Mutational analysis of a minibinder against a DUF882 domain-containing protein

Target, a DUF882 domain-containing protein: MTKNFKLKEFECKCGCDMPLEVYENIIKLASQLQFLRDYTGRPITINSAYRCPEHNEKVGGSKTSQHLLGKAADITIQSLKPAEVFVLIEDLIDMGHMLQGGLGLYDTFVHYDIRKTKARWNG

Starting binder, 65 residues: VLSDAEIDALVEEILRRNPDFVRRRTSFEAQFEAARAFAEEHGLDAREYDRFLRRFRRRLRRLLA

The two are predicted to dock like this:
Amino acid sequence: MTKNFKLKEFECKCGCDMPLEVYENIIKLASQLQFLRDYTGRPITINSAYRCPEHNEKVGGSKTSQHLLGKAADITIQSLKPAEVFVLIEDLIDMGHMLQGGLGLYDTFVHYDIRKTKARWNG
Amino acid sequence: VLSDAEIDALVEEILRRNPDFVRRRTSFEAQFEAARAFAEEHGLDAREYDRFLRRFRRRLRRLLA
Repeated sequence: MTKNFKLKEFECKCGCDMPLEVYENIIKLASQLQFLRDYTGRPITINSAYRCPEHNEKVGGSKTSQHLLGKAADITIQSLKPAEVFVLIEDLIDMGHMLQGGLGLYDTFVHYDIRKTKARWNG
Repeated sequence: VLSDAEIDALVEEILRRNPDFVRRRTSFEAQFEAARAFAEEHGLDAREYDRFLRRFRRRLRRLLA
């Protein structure tokens, strides 16, 4: 995977196998999170990444969720508030260091995805 | 609830108090620490802090460009 991220951290919580297309997206996603890890120097916790269709439905996820494609991760960064993580990623996207995508601010985590189109929301 | 104009005024104030954010390109850690302290000083709630922080970072990015 990358220096600080193992494939296990991105797997569906149900333990199912990861389709090849999902795996390819996870490699790209992990490279983005590795840049963020290097930039902050702080451990990143992945609360949720790939969700298979069954698990996504169980947790109430959208049918069009980027988690279904392995393009999204819900993360926290130690010692940073979610709002601070959100703006750091936004900065890195604007500077061209991270891929453009969806960025959602929730009470306890940040959703980042690599859908390529800009989307911003509060959870 | 503070208006966007009131939030922008706070952004200009924190920048005025901290010229080194631009002149010395201080770390994001120092900038966030200052932002948290500034928000506490002005009694910002969580939503106001989020709005302040996003506008502060946007303004700072433009100054550093």

All structures and binding changes described here were computed, and none was measured.

Step 1. The predicted effect of F28N+D50M on binding, judged against the starting design, was neutral. On binder helix 3, Phe28 had packed against target Tyr39, Thr40, Leu80 and Leu88, whereas the small, polar Asn28 only grazed Tyr39 and Leu88. On helix 4, Met50 kept the aspartate's contacts with target Ala83 and Leu105 and added Phe86. The two changes may have offset each other, and the starting sequence remained the working design.

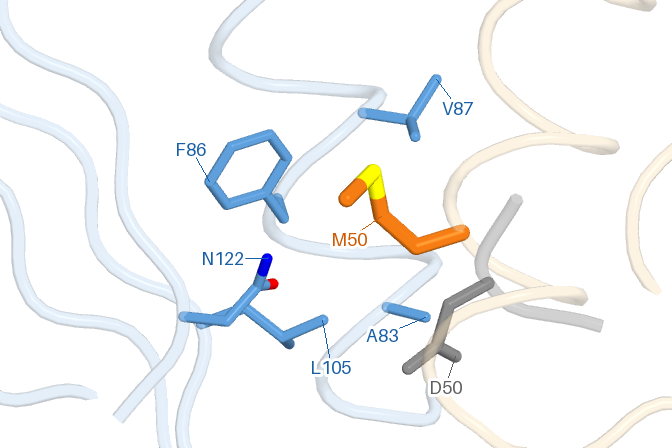
D50M near target Ala83, Phe86 and Leu105, with the old side chain in gray, the new one in orange and target residues in blue. Throughout, dashed lines are the polar contacts of just the one model drawn; the discussion ignores those that don't recur across predictions.

Step 2. Against the working design, R57F+R61Y lost heavily on predicted affinity and was discarded. Both helix 4 arginines had formed salt bridges with target Asp91, and Arg61 another with Asp94. The variant could not be placed reliably, plausibly because uncharged aromatic rings complemented this acidic patch poorly.

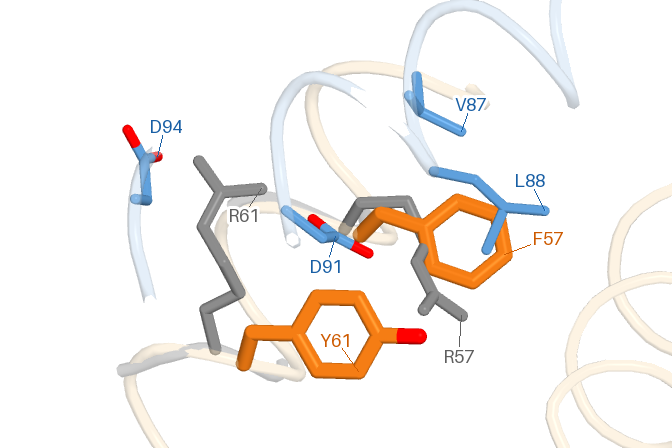
R57F+R61Y, laid onto the earlier design's pose, near target Val87, Asp91 and Asp94.

Step 3. In terms of predicted binding, Y49M+R61P was a large setback, and no dependable complex emerged. Methionine could not replace the hydrogen bond from binder Tyr49 to target Glu84. Proline removed the Arg61 salt bridges and may also have distorted helix 4. Neither mutation was kept.

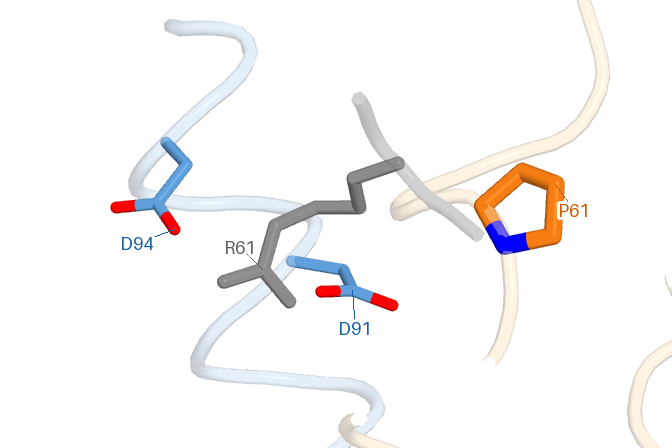
R61P near target Asp91 and Asp94.

Step 4. Computationally, the binder carrying F32M+L53K bound far less favorably than the working design and was dropped. Binder Phe32 had packed on target Leu80, Glu84, Val87 and Leu88, and Leu53 on Ala83, Glu84 and Val87. The variant's binding mode was unresolved, but losing a ring and adding a charge probably disrupted this largely nonpolar patch.

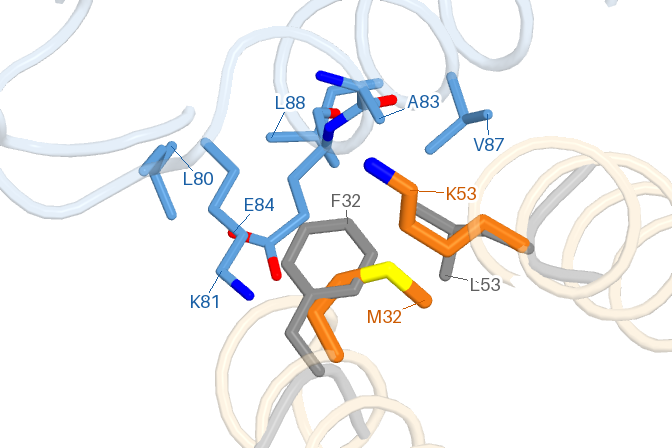
F32M+L53K, laid onto the earlier design's pose, near target Leu80, Ala83, Glu84, Val87 and Leu88.

Step 5. Relative to the working design, E29D+E33A+D50L made the predicted interaction stronger, and all three mutations were carried forward. On helix 3, Asp29 preserved the salt bridge to target Arg42, and position 33 had no stable target contact before or after. Leu50 lost target Ala83 but put a hydrocarbon side chain against Leu105, while binder Arg36 gained packing on target Lys81 and Glu84. No single mutation could be credited.

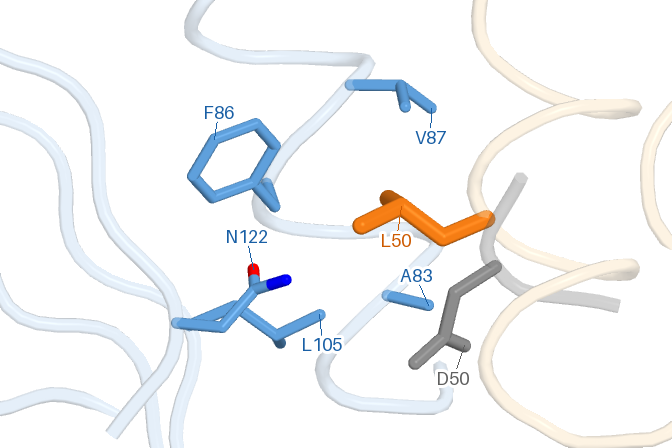
D50L near target Ala83, Phe86 and Leu105.

Step 6. Adding I14L+A30E improved predicted binding, and this variant became the working design. Neither position 14, on binder helix 1, nor position 30, on helix 3, touched the target consistently before or after. Binder Leu50 regained target Ala83 and Arg36 lost its packing on target Glu84, but these shifts did not explain the gain.

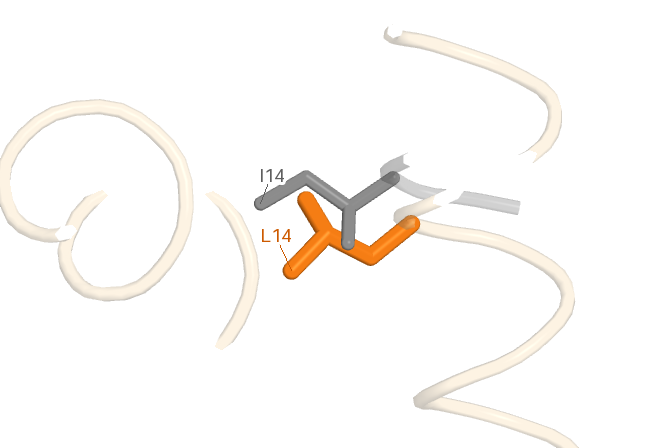
I14L, with no target residue close enough to be drawn.

Step 7. The predicted effect of F28L+L53A+R54N was a large reduction in binding, and the set was rejected. Binder Leu28 kept target Tyr39, Thr40 and Leu88 but not Leu80, and Ala53 reached only Val87. On helix 4, Asn54 traded the arginine's salt bridge to target Glu90 for a hydrogen bond and gave up packing on Phe86 and Val87. Binder Arg57 and Arg58 also lost salt bridges, suggesting that the grip of helix 4 had loosened.

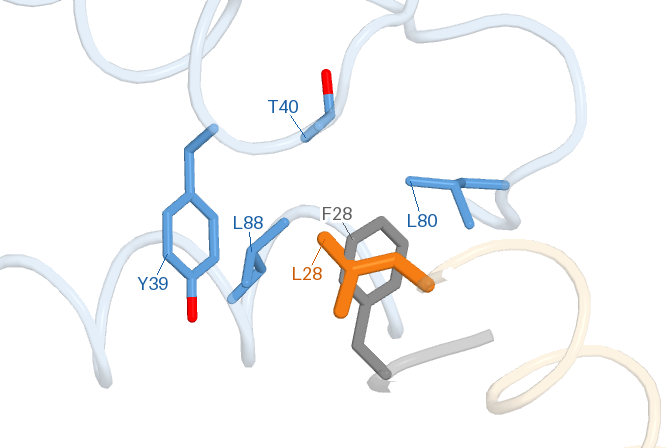
F28L near target Tyr39, Thr40, Leu80 and Leu88.

Step 8. Against the working design, A5R+F32I+L50E roughly tied on predicted affinity and was not adopted. Position 5, on binder helix 1, stayed clear of the target. Ile32 retained target Glu84 but lost Val87 and Leu88. Glu50 kept target Ala83 and Leu105, lost Phe86 and hydrogen-bonded to Asn122, while binder Arg36 bonded to the backbone of target Ser79. These polar contacts may have compensated for the reduced packing.

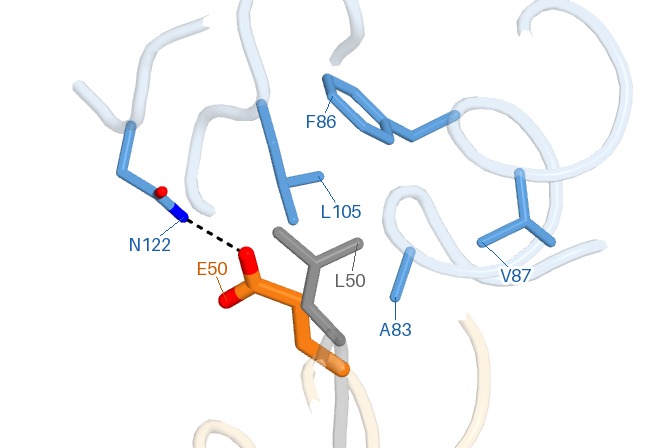
L50E near target Ala83, Leu105 and Asn122.

Step 9. In terms of predicted binding, D29V was an improvement, and it joined the working design. Binder Val29 packed against target Arg42 in place of the aspartate's salt bridge. Binder Phe32 gained target Leu80, although Phe28 lost Thr40 and Leu80, and Leu50 lost Ala83. The salt bridge was evidently dispensable, perhaps because it barely repaid the cost of stripping water from the charges.

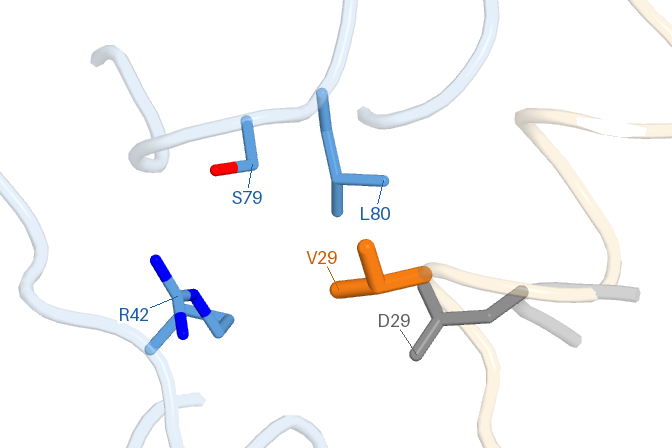
D29V near target Arg42, Ser79 and Leu80.

Step 10. Computationally, the binder carrying F28R+F32L+L50E bound much less favorably than the working design and was set aside. Arg28 kept target Tyr39 and Leu88, adding a backbone hydrogen bond to Tyr39 and a salt bridge to Asp91. However, Leu32 lost target Leu80 and Leu88, Glu50 lost Phe86, and binder Arg54 and Arg61 lost their bridges to target Glu90 and Asp91. The new polar contacts apparently could not cover these losses.

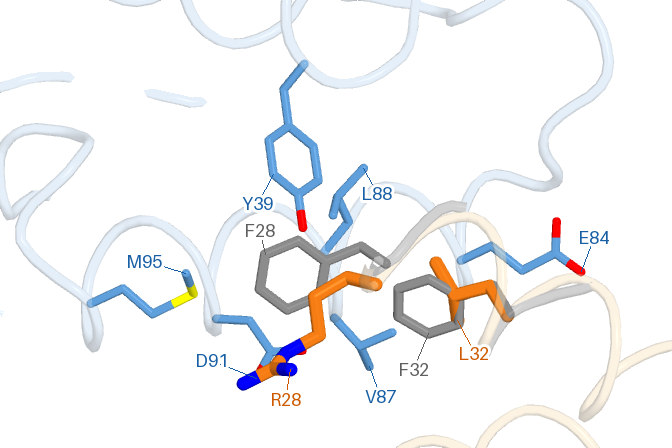
F28R+F32L, with the old binder laid onto the new pose, near target Tyr39, Glu84, Leu88 and Asp91.

Step 11. F32R made the predicted interaction far weaker, left no credible binding mode and was rejected. Binder Phe32 had rested on target Leu80, Glu84 and Leu88. Despite the nearby glutamate, this site appeared to need a nonpolar side chain, probably because a charge was costly to bury against the leucines.

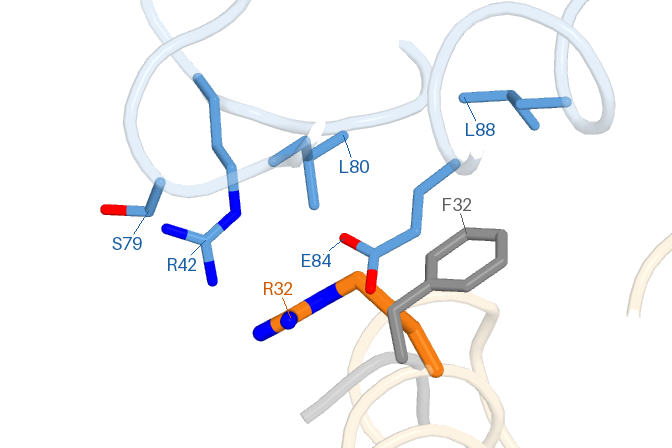
F32R near target Leu80, Glu84 and Leu88.

Step 12. Adding V29F+R57E caused a large loss of predicted binding, and the pair was dropped. Binder Val29 had packed on target Arg42, and Arg57 had packed on Val87 and paired with Asp91. The variant's position was uncertain, but the charge reversal likely replaced attraction to Asp91 with repulsion.

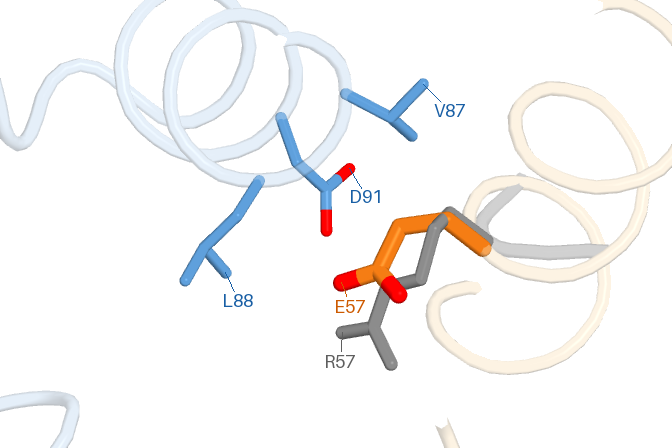
R57E, laid onto the earlier design's pose, near target Val87, Leu88 and Asp91.

Step 13. The predicted effect of V29I+Y49L on binding was a reduction, so the working design stood. Binder Ile29 kept target Arg42 and also reached Ser79 and Leu80. Leu49, however, made no lasting contact where tyrosine had packed on and hydrogen-bonded to target Glu84, which seemed the likelier source of the loss.

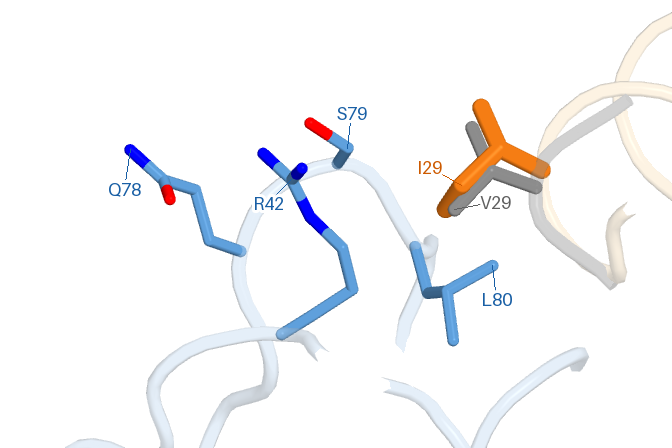
V29I near target Arg42, Ser79 and Leu80.

Step 14. Against the working design, Y49A+L50R lost substantially on predicted affinity and was not kept. Binder Ala49 no longer reached target Glu84, and Arg50 retained Leu105 but not Phe86. Binder Phe32 also lost target Leu88, and Leu53 lost Ala83 and Glu84, suggesting that the disturbance had spread to the central packing.

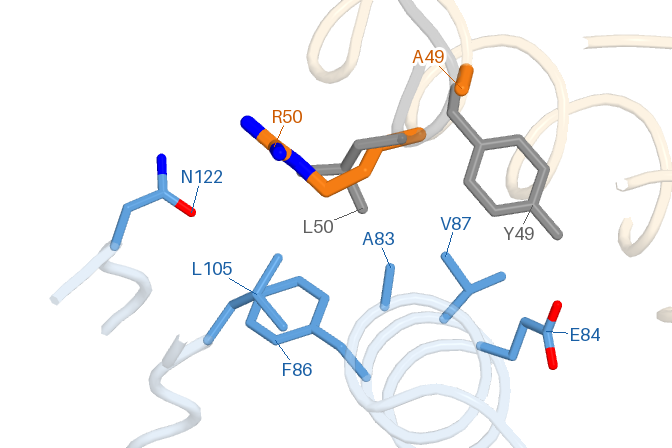
Y49A+L50R near target Ala83, Glu84, Phe86 and Leu105.

Step 15. In terms of predicted binding, R57K was a setback, and arginine was retained. Binder Lys57 still packed on target Val87 but formed no salt bridge with Asp91. Positive charge alone thus seemed insufficient, and the reach and multiple hydrogen-bond donors of arginine probably mattered.

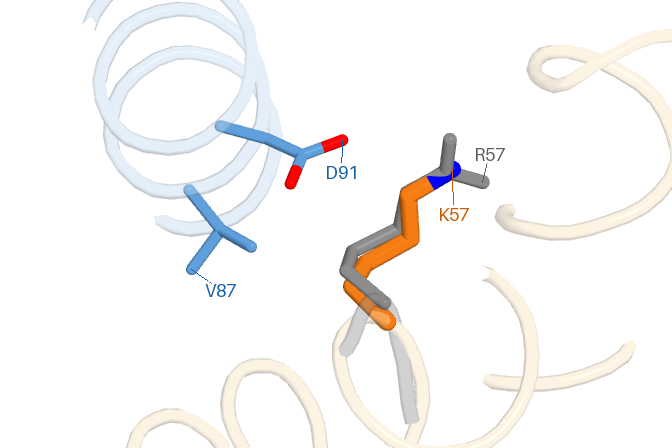
R57K near target Val87 and Asp91.

Step 16. Computationally, the binder carrying V29F+R54L bound less favorably than the working design and was discarded. Phe29 extended beyond target Arg42 to Thr40, Ser79 and Leu80, while Leu54 exchanged the salt bridge with target Glu90 for packing on Val87. The added packing apparently did not replace that charge pair. Because Phe29 was accommodated here, R57E was the likelier cause of the larger loss in step 12.

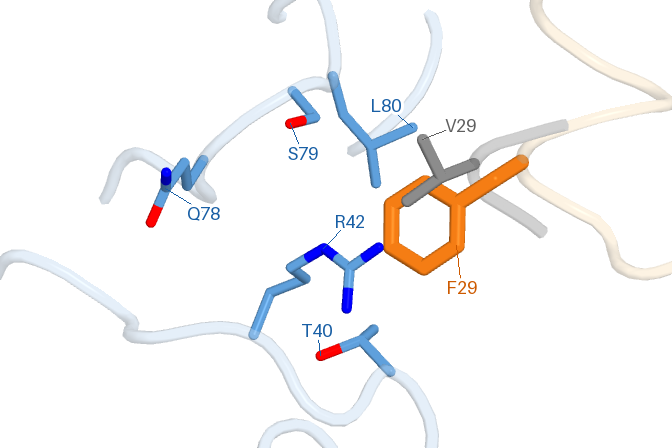
V29F near target Thr40, Arg42, Ser79 and Leu80.

Step 17. F28I+F32L+Y49L made the predicted interaction much weaker and was rejected. Binder Ile28 preserved the contacts with target Tyr39 and Leu88, but Leu32 lost Leu88, and Leu49 merely brushed Ala83 instead of bonding to Glu84. The loss exceeded that in step 13, which shared Y49L, consistent with a further cost from removing the phenylalanine rings.

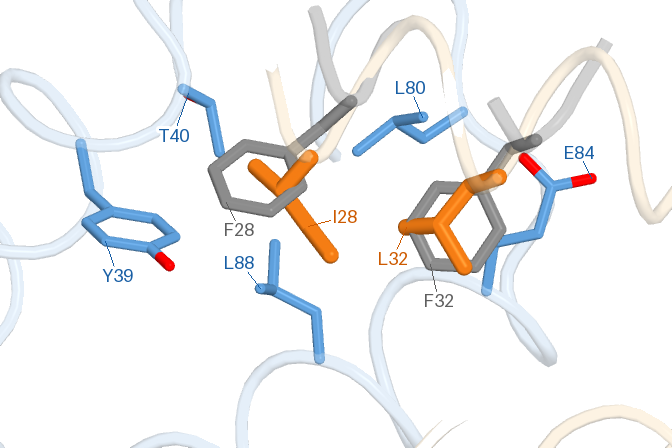
F28I+F32L near target Tyr39, Leu80, Glu84 and Leu88.

Step 18. Adding F28L+R61N improved predicted binding, and both mutations entered the working design. Binder Leu28 covered target Tyr39 and Leu88 as phenylalanine had. Asn61 replaced a salt bridge to target Asp91, and packing on Asp91 and Met95, with a hydrogen bond to Asp91, while binder Arg54 regained target Val87. The contacts did not clearly explain the gain or assign it to either mutation. The result did suggest that the helix 4 mutations, rather than F28L, drove the loss in step 7.

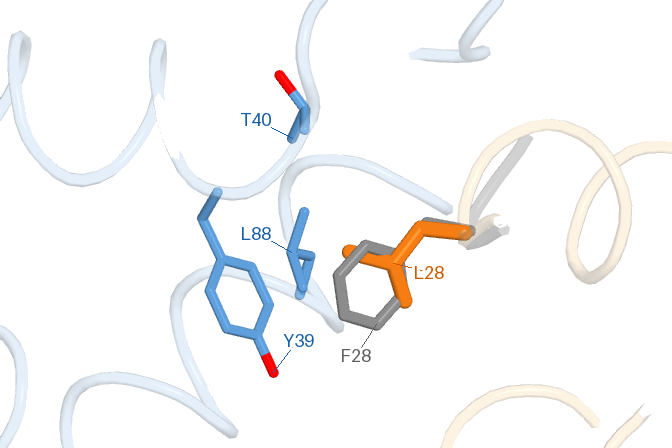
F28L near target Tyr39, Thr40 and Leu88.

Step 19. The predicted effect of L50I on binding was neutral, and leucine was kept. Binder Ile50 added target Ala83 to the existing Leu105 contact, while binder Arg57 lost its packing on target Val87. The site appeared to accept either shape.

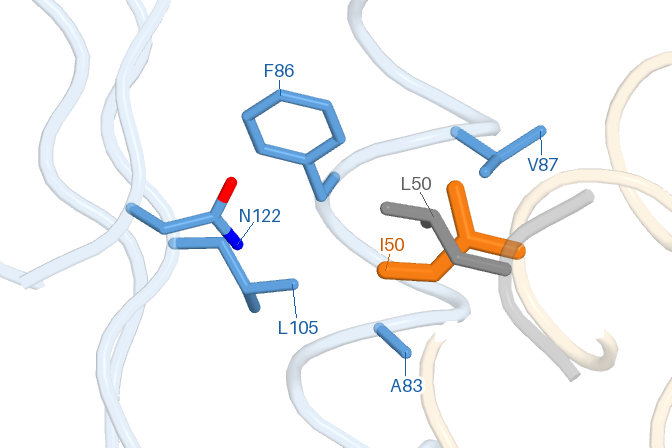
L50I near target Ala83, Phe86, Val87 and Leu105.

The best design overall was that of step 18, carrying I14L+F28L+E29V+A30E+E33A+D50L+R61N. It had a confidently modelled interface and was predicted to bind far better than the starting binder.

Final sequence: VLSDAEIDALVEELLRRNPDFVRRRTSLVEQFAAARAFAEEHGLDAREYLRFLRRFRRRLNRLLA

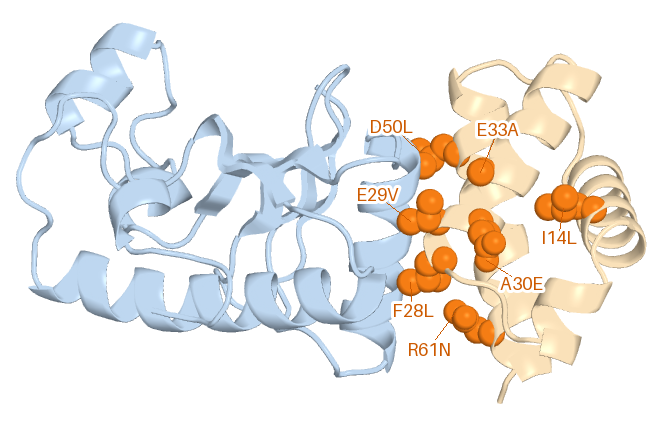
The final complex, with the target in pale blue, the binder in pale orange and side chains that differ from the start as orange spheres.

The predictions favored a nonpolar center on binder helices 3 and 4, with Phe32 against target Leu80, Glu84 and Leu88, Leu53 against Ala83, Glu84 and Val87, and Leu28 against Tyr39 and Leu88. Around it, they favored partners for the target's acidic residues: binder Arg36 and Tyr49 for Glu84, Arg54 for Glu90 and Arg57 for Asp91. Single mutations supported Phe32 and Arg57 most directly. Tyr49, Leu53 and Arg54 were changed only in combinations, all unfavorable, and Arg36 was never varied.

There was more latitude at the edges. Valine was preferred to aspartate at binder position 29, position 50 accepted leucine or isoleucine against target Leu105, and a neutral hydrogen-bonding asparagine sufficed at position 61. The predictions argued against placing a charge at binder position 32 or 53, removing the tyrosine at 49, or replacing the arginines at 54 and 57, even with lysine at 57.